# Tuning a minibinder against a DUF1937 protein

The target is a DUF1937 domain-containing protein from Gammaproteobacteria.

Target sequence: MTLYFIACPYSDPDSNIVEMRFQESTKVAAELALKGIATYSQITMTHPINQYLAAEGKKVAWSSIDMEFLKRCDGLIVLTVPGWEKSGGVAAEIQFFKDKNLPVWTYDEFLLEI

Starting binder sequence: HDDNDDDERRERFLENIAFFLEELMDEFEELVAALDDHAKNGGSGDDEEFLIAIFFIFQRLLDVVEYLIAEVDSFQ

Predicted complex (target, then binder):
Amino acid sequence: MTLYFIACPYSDPDSNIVEMRFQESTKVAAELALKGIATYSQITMTHPINQYLAAEGKKVAWSSIDMEFLKRCDGLIVLTVPGWEKSGGVAAEIQFFKDKNLPVWTYDEFLLEI
Amino acid sequence: HDDNDDDERRERFLENIAFFLEELMDEFEELVAALDDHAKNGGSGDDEEFLIAIFFIFQRLLDVVEYLIAEVDSFQ
């Protein structure tokens, strides 16, 4: 089964923006799950874990964990929330999939293909 | 000219700077962890995977630096 990575900018000093990004990513993952499409929504997974750990005064380095999920995905779905074009993290994920000759879509483009 | 507005603006600036400095420190900690992991594997792992990980970390570091610059510019 094809597995897609959902990419979205995450960090912002305004916690309302972080929460909005989390909710949008989770909404997209839910919409695709209802269509039987397998996705890994990065910030849907990491945001609640970050909140849990922060309550204990802890942090985790995500880079190696994120790489394990990236390596296992067959394509990238980019959420075009405000600021996505300037996100270095999103740019690096786009380049990773392009270098492997794997598809990269915005969410709107992806919906047209299905 | 309202002194309360200036105080609130300064407080937000300092909070945002502190946020981005903490992000910067987090990215440096990730860099150190990636270097340590690579050294422990004796370079026998996939050097390409290591370089990709470093590239990801540097892309996020550049974001943080750009946010810091923008914060300073907008405060003046």
């Amino acid at each position: 089964m094809t597995l897609y990575f959902i990419a979205c900018p995450y960090s912002d000093p305004d916690s309302n923006i972080v929460e909005m990004r989390f909710q949008e990513s989770t909404k997209v993952a839910a919409e695709l799950a209802l269509k039987g499409i397998a996705t890994y929504s990065q910030i849907t997974m990491t945001h609640p874990i970050n909140q849990y750990l922060a309550a204990e005064g802890k942090k985790v380095a995500w880079s190696s964990i994120d790489m394990e999920f990236l390596k296992r995905c067959d394509g990238l779905i980019v959420l075009t929330v405000p600021g996505w074009e300037k996100s270095g993290g999103v740019a690096a994920e786009i380049q990773f999939f392009k270098d492997k000759n794997l598809p990269v879509w915005t969410y709107d483009e992806f919906l047209l293909e299905i | 000219h309202d002194d309360n507005d200036d105080d609130e603006r300064r407080e937000r600036f300092l909070e945002n700077i502190a946020f981005f400095l903490e992000e910067l420190m987090d990215e440096f900690e990730e860099l150190v962890a990636a270097l340590d992991d690579h050294a422990k594997n004796g370079g026998s792992g996939d050097d390409e995977e290591f370089l990709i990980a470093i590239f990801f970390i540097f892309q996020r570091l550049l974001d943080v630096v750009e946010y810091l610059i923008a914060e300073v510019d907008s405060f003046q």

Nothing here is measured: every structure and every effect on binding is a prediction.

## Round 1

If we introduce E23N, E30I and R60S, should we expect the binder to improve?

Prediction: No, expect a decline.

In the starting binder, helix 1's E30 hydrogen-bonds to the target's S63 and W62 backbone, while helix 2's R60 also bonds to S63. E23 only grazes the target's S11. Isoleucine cannot make E30's bonds and serine lacks arginine's reach, but the variant has no reliable docked position to confirm either explanation.

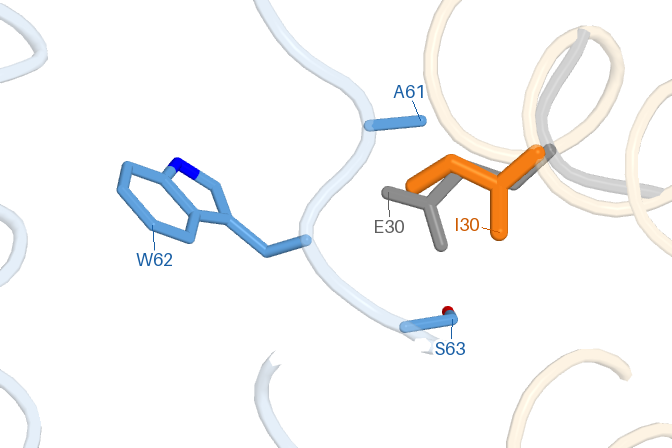
E30I, overlaid on the earlier pose, near target A61, W62 and S63, with the old side chain gray, the new orange and the target blue. Here and below, any dashes link polar atoms that lie close in one sampled model; a bond that most other predictions lack is treated as absent in the text.

## Round 2

How do I52F and A53F change binding?

Prediction: They boost it greatly.

On helix 2, F52 retains isoleucine's contacts with the target's M67 and F96 and adds Q95. A53 hardly reaches the target's M67, whereas F53 lies against S63, S64 and M67. The rings probably cover this partly hydrophobic surface more fully. Both enter the parent sequence.

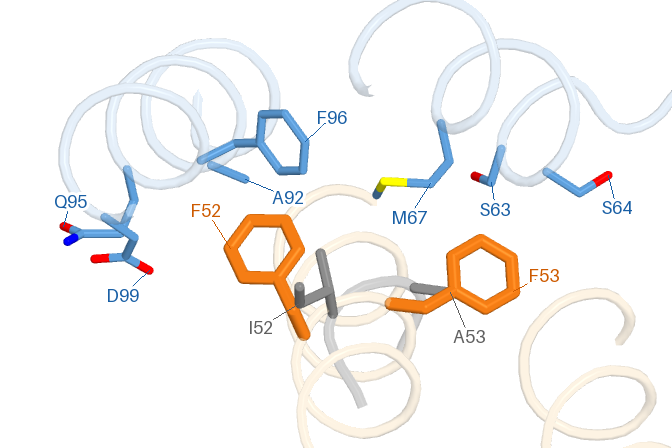
I52F and A53F with target S63, S64, M67, Q95 and F96.

## Round 3

Is binding preserved, improved or reduced following L35I and R60Q?

Prediction: Reduced.

Binder position 35 makes no lasting target contact with either residue. In the parent sequence, R60 bonds to the target's S63 and forms salt bridges with D66 and E93; neutral Q60 merely brushes S63 and G89. Losing that charge pairing may matter, though L35I could also affect the binder's fold.

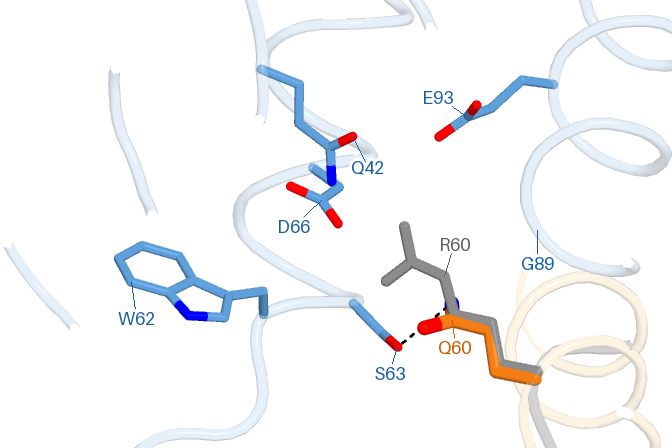
R60Q near target S63, D66, G89 and E93.

## Round 4

After N16L, F56Y and R60N, does binding go down?

Prediction: Yes, it is expected to fall.

Y56 gains a hydrogen bond to the target's E93 but leaves M67. N60 keeps the bond to target S63 without arginine's salt bridges. On helix 1, L16 loses touch with the target's P13, and the binder's F19 also lets go of that loop. Together, these losses may outweigh the gains.

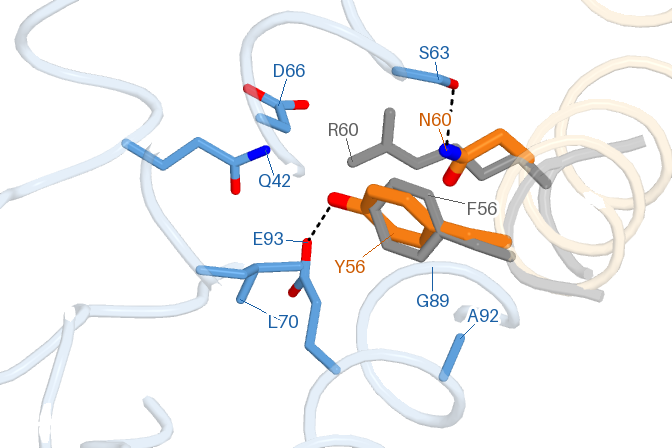
F56Y and R60N near target S63, D66, L70 and E93.

## Round 5

Do E27Q and Q59M compromise recognition of the target?

Prediction: No, recognition improves.

Binder residue 27 skims the target's S63 before and after, and M59 meets the target's G88 and A92 just as glutamine does. The contacts leave the gain unexplained, although nonpolar methionine plausibly suits that glycine and alanine surface. Both mutations carry forward.

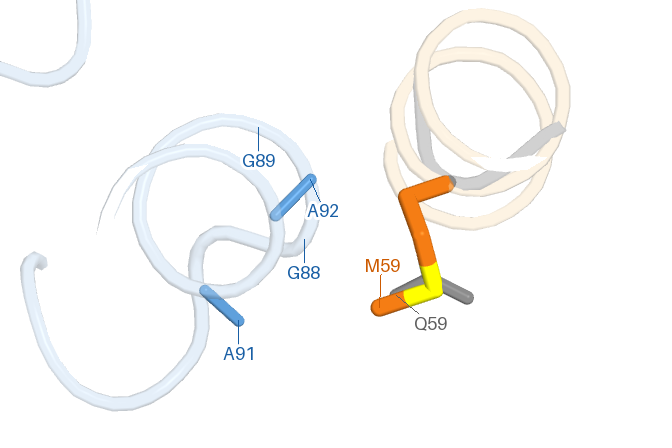
Q59M beside target G88, G89, A91 and A92.

## Round 6

E23M, F52P and D63E: keep or toss?

Prediction: Toss; binding worsens.

M23 settles against the target's S11, and E63 preserves aspartate's bonds to the target's G88 and G89 backbone while adding one to S87. P52, however, gives up target Q95 and F96 and scarcely reaches M67. Proline also disrupts helices, making it the likeliest cause.

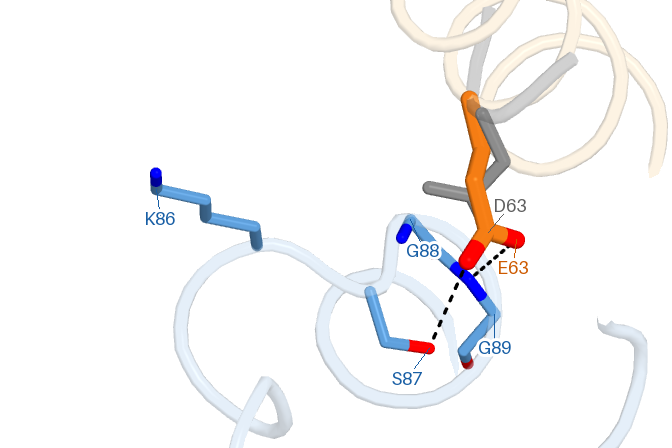
D63E beside target S87, G88 and G89.

## Round 7

Should we expect F55Y, R60Q and Y67Q to improve the binder?

Prediction: Yes, improvement is expected.

Y55 keeps phenylalanine's contacts with the target's A92 and Q95, Q67 drops a marginal contact with target S11, and Q60 again surrenders the salt bridges. The contacts offer no clear reason for the gain, but they show that R60's charge pairing is dispensable in this combination. All three join the parent sequence.

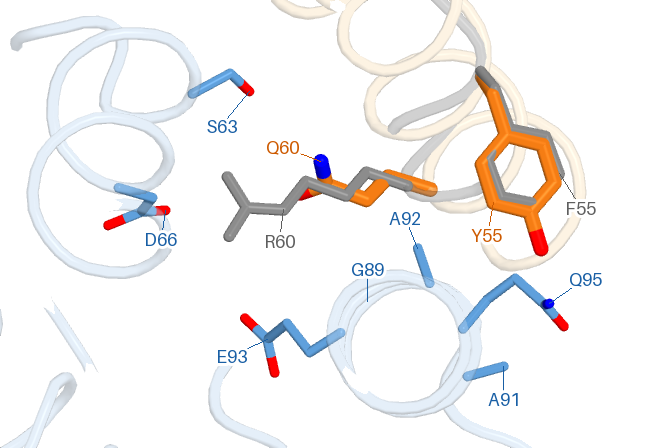
R60Q and F55Y near target S63, D66, A92, E93 and Q95.

## Round 8

What do F20Y, F53L and F56Y do to binding?

Prediction: They boost it.

Y20 still rests against the target's P13, and L53 still covers target S63, S64 and M67. Y56 retains phenylalanine's contacts, adds target L70 and G89, and hydrogen-bonds to D66 and E93. Its hydroxyl may suit these acids now that R60 no longer pairs with them. Round 4 also contains F56Y and fares worse, so the accompanying residues appear to matter. All three carry forward.

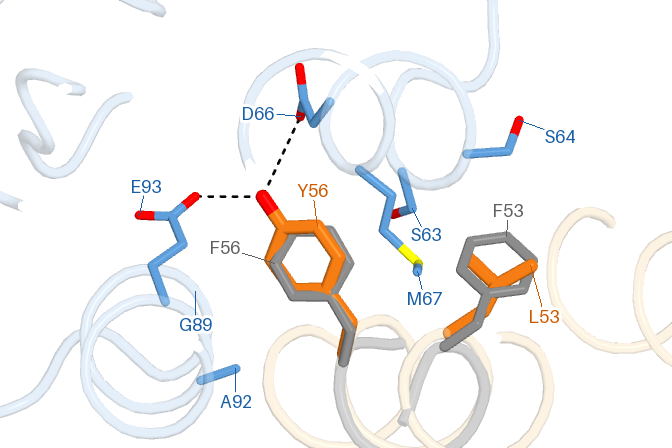
F56Y and F53L with target S63, S64, D66, M67 and E93.

## Round 9

With D3L, F19Y and I54V, is binding preserved, improved or reduced?

Prediction: Preserved.

Y19 keeps the ring against the target's D12 and P13 and adds a hydrogen bond to the D12 backbone. Binder positions 3 and 54 stay clear of the target. The extra bond brings no evident net benefit, and the parent sequence stands.

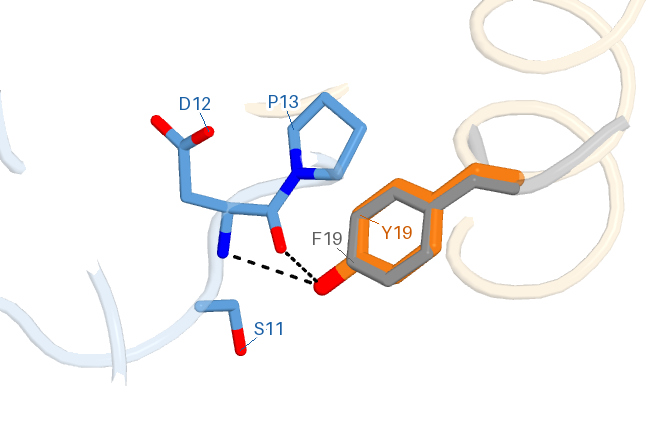
F19Y beside target S11, D12 and P13.

## Round 10

Does binding go down after F19L, F52L and D63E?

Prediction: Yes, it drops sharply.

L19 holds the target's P13 but loses D12. L52 holds target F96 but loses M67 and A92, and neighbouring L53 also slips off M67. E63 keeps its bond to the target's G88 backbone while lying less closely against that residue. Shrinking both rings probably leaves too much surface uncovered.

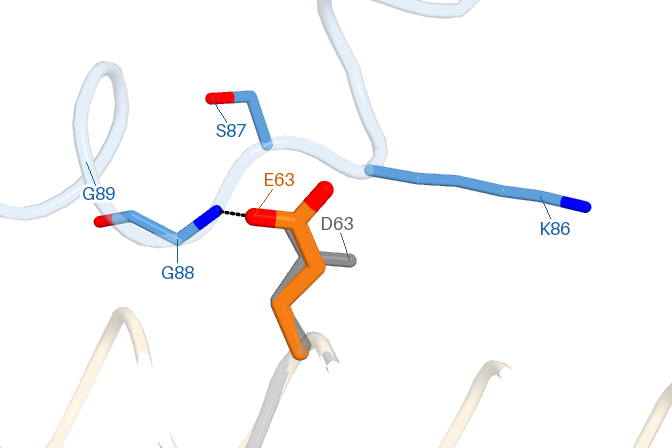
D63E next to target K86, S87, G88 and G89.

## Round 11

Do E23L, G43Y and L62K compromise recognition?

Prediction: No, recognition is essentially unaffected.

L23 cannot make glutamate's hydrogen bond to the target's S11, though the binder's F19 now touches that serine. Loop position 43 and helix position 62 of the binder have no persistent target contacts. The lost bond seems expendable here. The parent sequence stays.

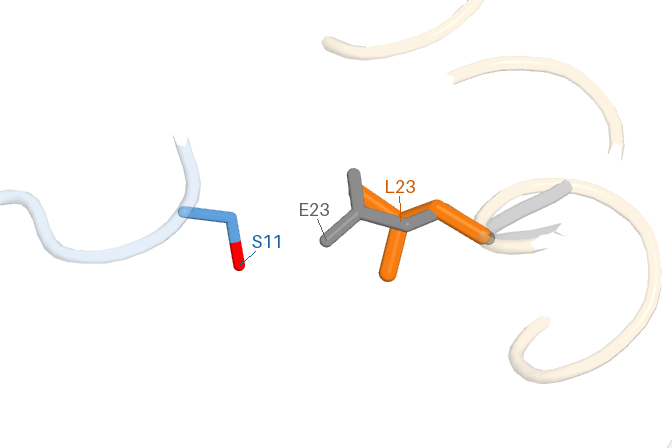
E23L beside target S11.

## Round 12

D26A and Q60N: keep or toss?

Prediction: Either; binding stays about level.

A26 trades a salt bridge with the target's K59 for nonpolar contact with K59 and V60. The binder's E22 also loses its bridge, but E23 forms one, perhaps compensating. The shorter N60 still bonds to target S63 but leaves G89. Neither mutation is adopted.

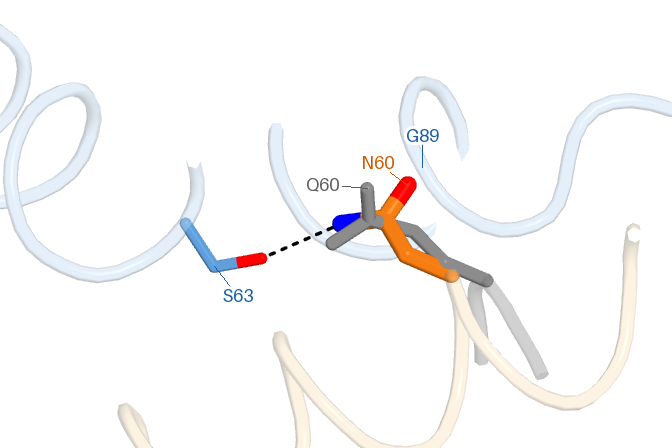
Q60N near target S63 and G89.

## Round 13

If we introduce Y20V, D26Y and E49W, should the binder improve?

Prediction: No, expect a decline.

V20 hardly reaches the target's P13. Y26 touches target K59 without pairing charges, and W49 spreads over target M67, K71 and F96 at the expense of a salt bridge to K71. The added bulk apparently cannot offset the lost ring contact and charge pairs.

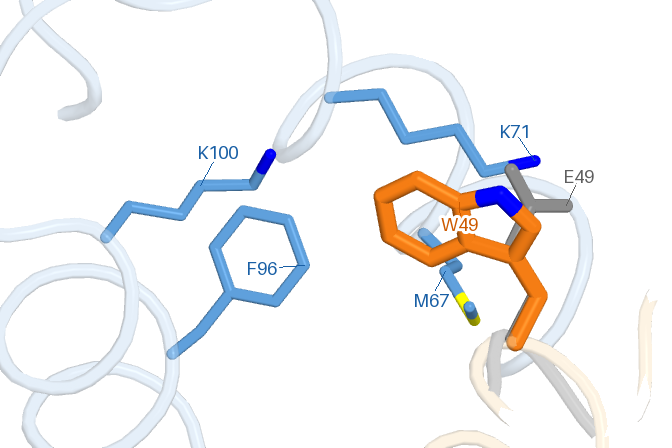
E49W with target M67, K71, F96 and K100.

## Round 14

How do F19Y and Q60N together change binding?

Prediction: They erode it.

Y19 again bonds to the target's D12 backbone, while the binder's E23 loses its bond to target S11. N60 swaps glutamine's bond to target S63 for one to the G89 backbone. Each mutation appears in an earlier neutral combination, so neither can be blamed alone.

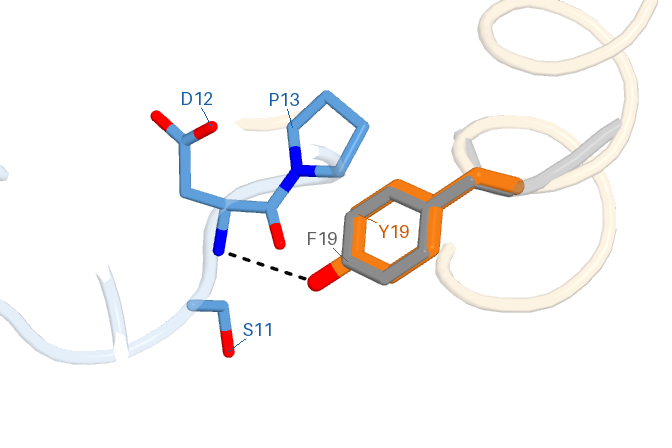
F19Y against target S11, D12 and P13.

## Round 15

Is binding preserved, improved or reduced by A34V and Q67T?

Prediction: Preserved.

Neither binder position engages the target consistently, before or after, which probably explains the tolerance. The parent sequence remains unchanged.

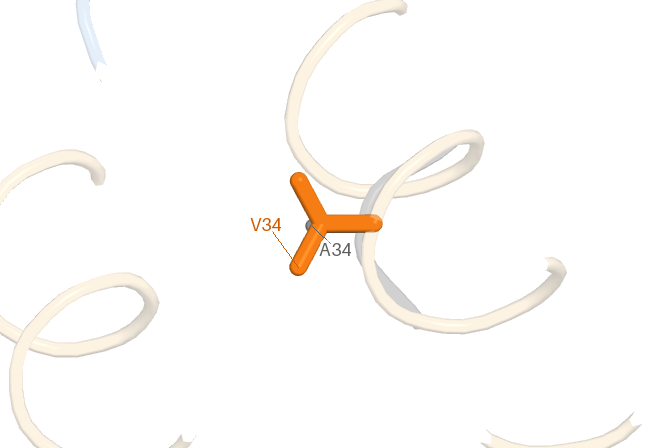
A34V, with no target residue close enough to draw.

## Round 16

After F19M, Y55K and Q60L, does binding go down?

Prediction: Yes, it falls steeply.

M19 maintains contact with the target's D12 and P13. K55 leaves target A92 and Q95 for a salt bridge with D99, and L60 cannot hydrogen-bond to target S63. The binder's F52 also loses target A92, suggesting that the new charge pair poorly replaces a snug group of rings.

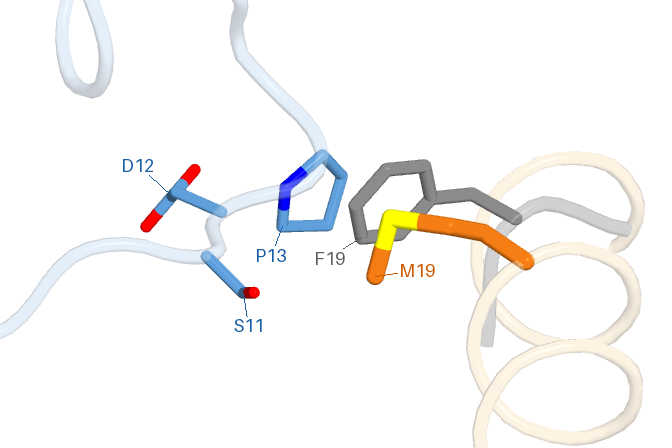
F19M beside target S11, D12 and P13.

## Round 17

Do F19L, D26E and F52W compromise recognition?

Prediction: Yes, severely.

E26 preserves the salt bridge to the target's K59. W52 keeps target M67 and F96 but exchanges A92 for L70, while L19 again loses target D12. Both combinations containing F19L fare much worse, but both also replace F52, so the two effects cannot be separated.

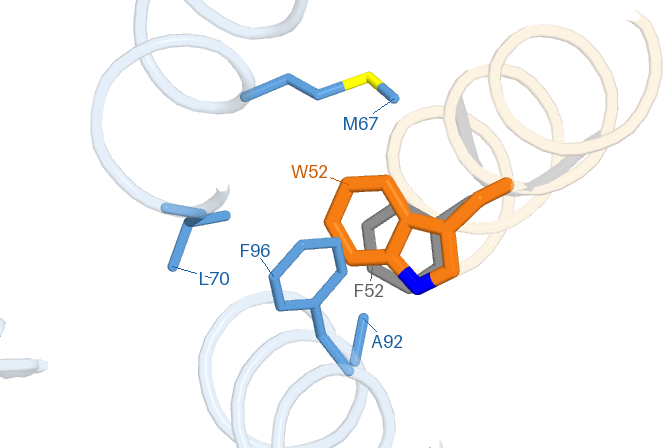
F52W with target M67, L70, A92 and F96.

## What this target wants

The best design comes from round 8 and is predicted to bind far better than the start, with a confidently modelled interface.

Final binder sequence: HDDNDDDERRERFLENIAFYLEELMDQFEELVAALDDHAKNGGSGDDEEFLFLIYYIFMQLLDVVEQLIAEVDSFQ

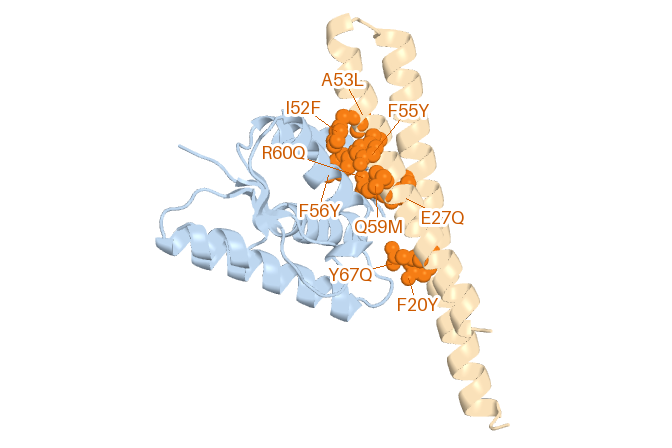
The final complex, with the target pale blue, the binder pale orange and side chains that differ from the start as orange spheres.

The predictions favor a largely aromatic face on the binder's helix 2: F52 against target M67, A92 and F96, leucine or phenylalanine at 53 over M67, and a ring at 55 beside A92 and Q95. Y56 adds bonds to the target's D66 and E93, accompanied by Q60 bonding to target S63. Binder M59 covers target G88 and A92, and binder D63 bonds to the G88 backbone.

On helix 1, they favor rings at 19 and 20 against the target's D12–P13 loop, with E30 bonding to target S63. Binder acids pair with target lysines: E22 and D26 with K59, and helix 2's E49 with K71. D26 appears replaceable.

Combinations to avoid, by these predictions, put proline, leucine or tryptophan at binder position 52, leucine or methionine at 19, valine at 20, isoleucine at 30 or lysine at 55. Every round changes several residues, so these preferences remain inferences.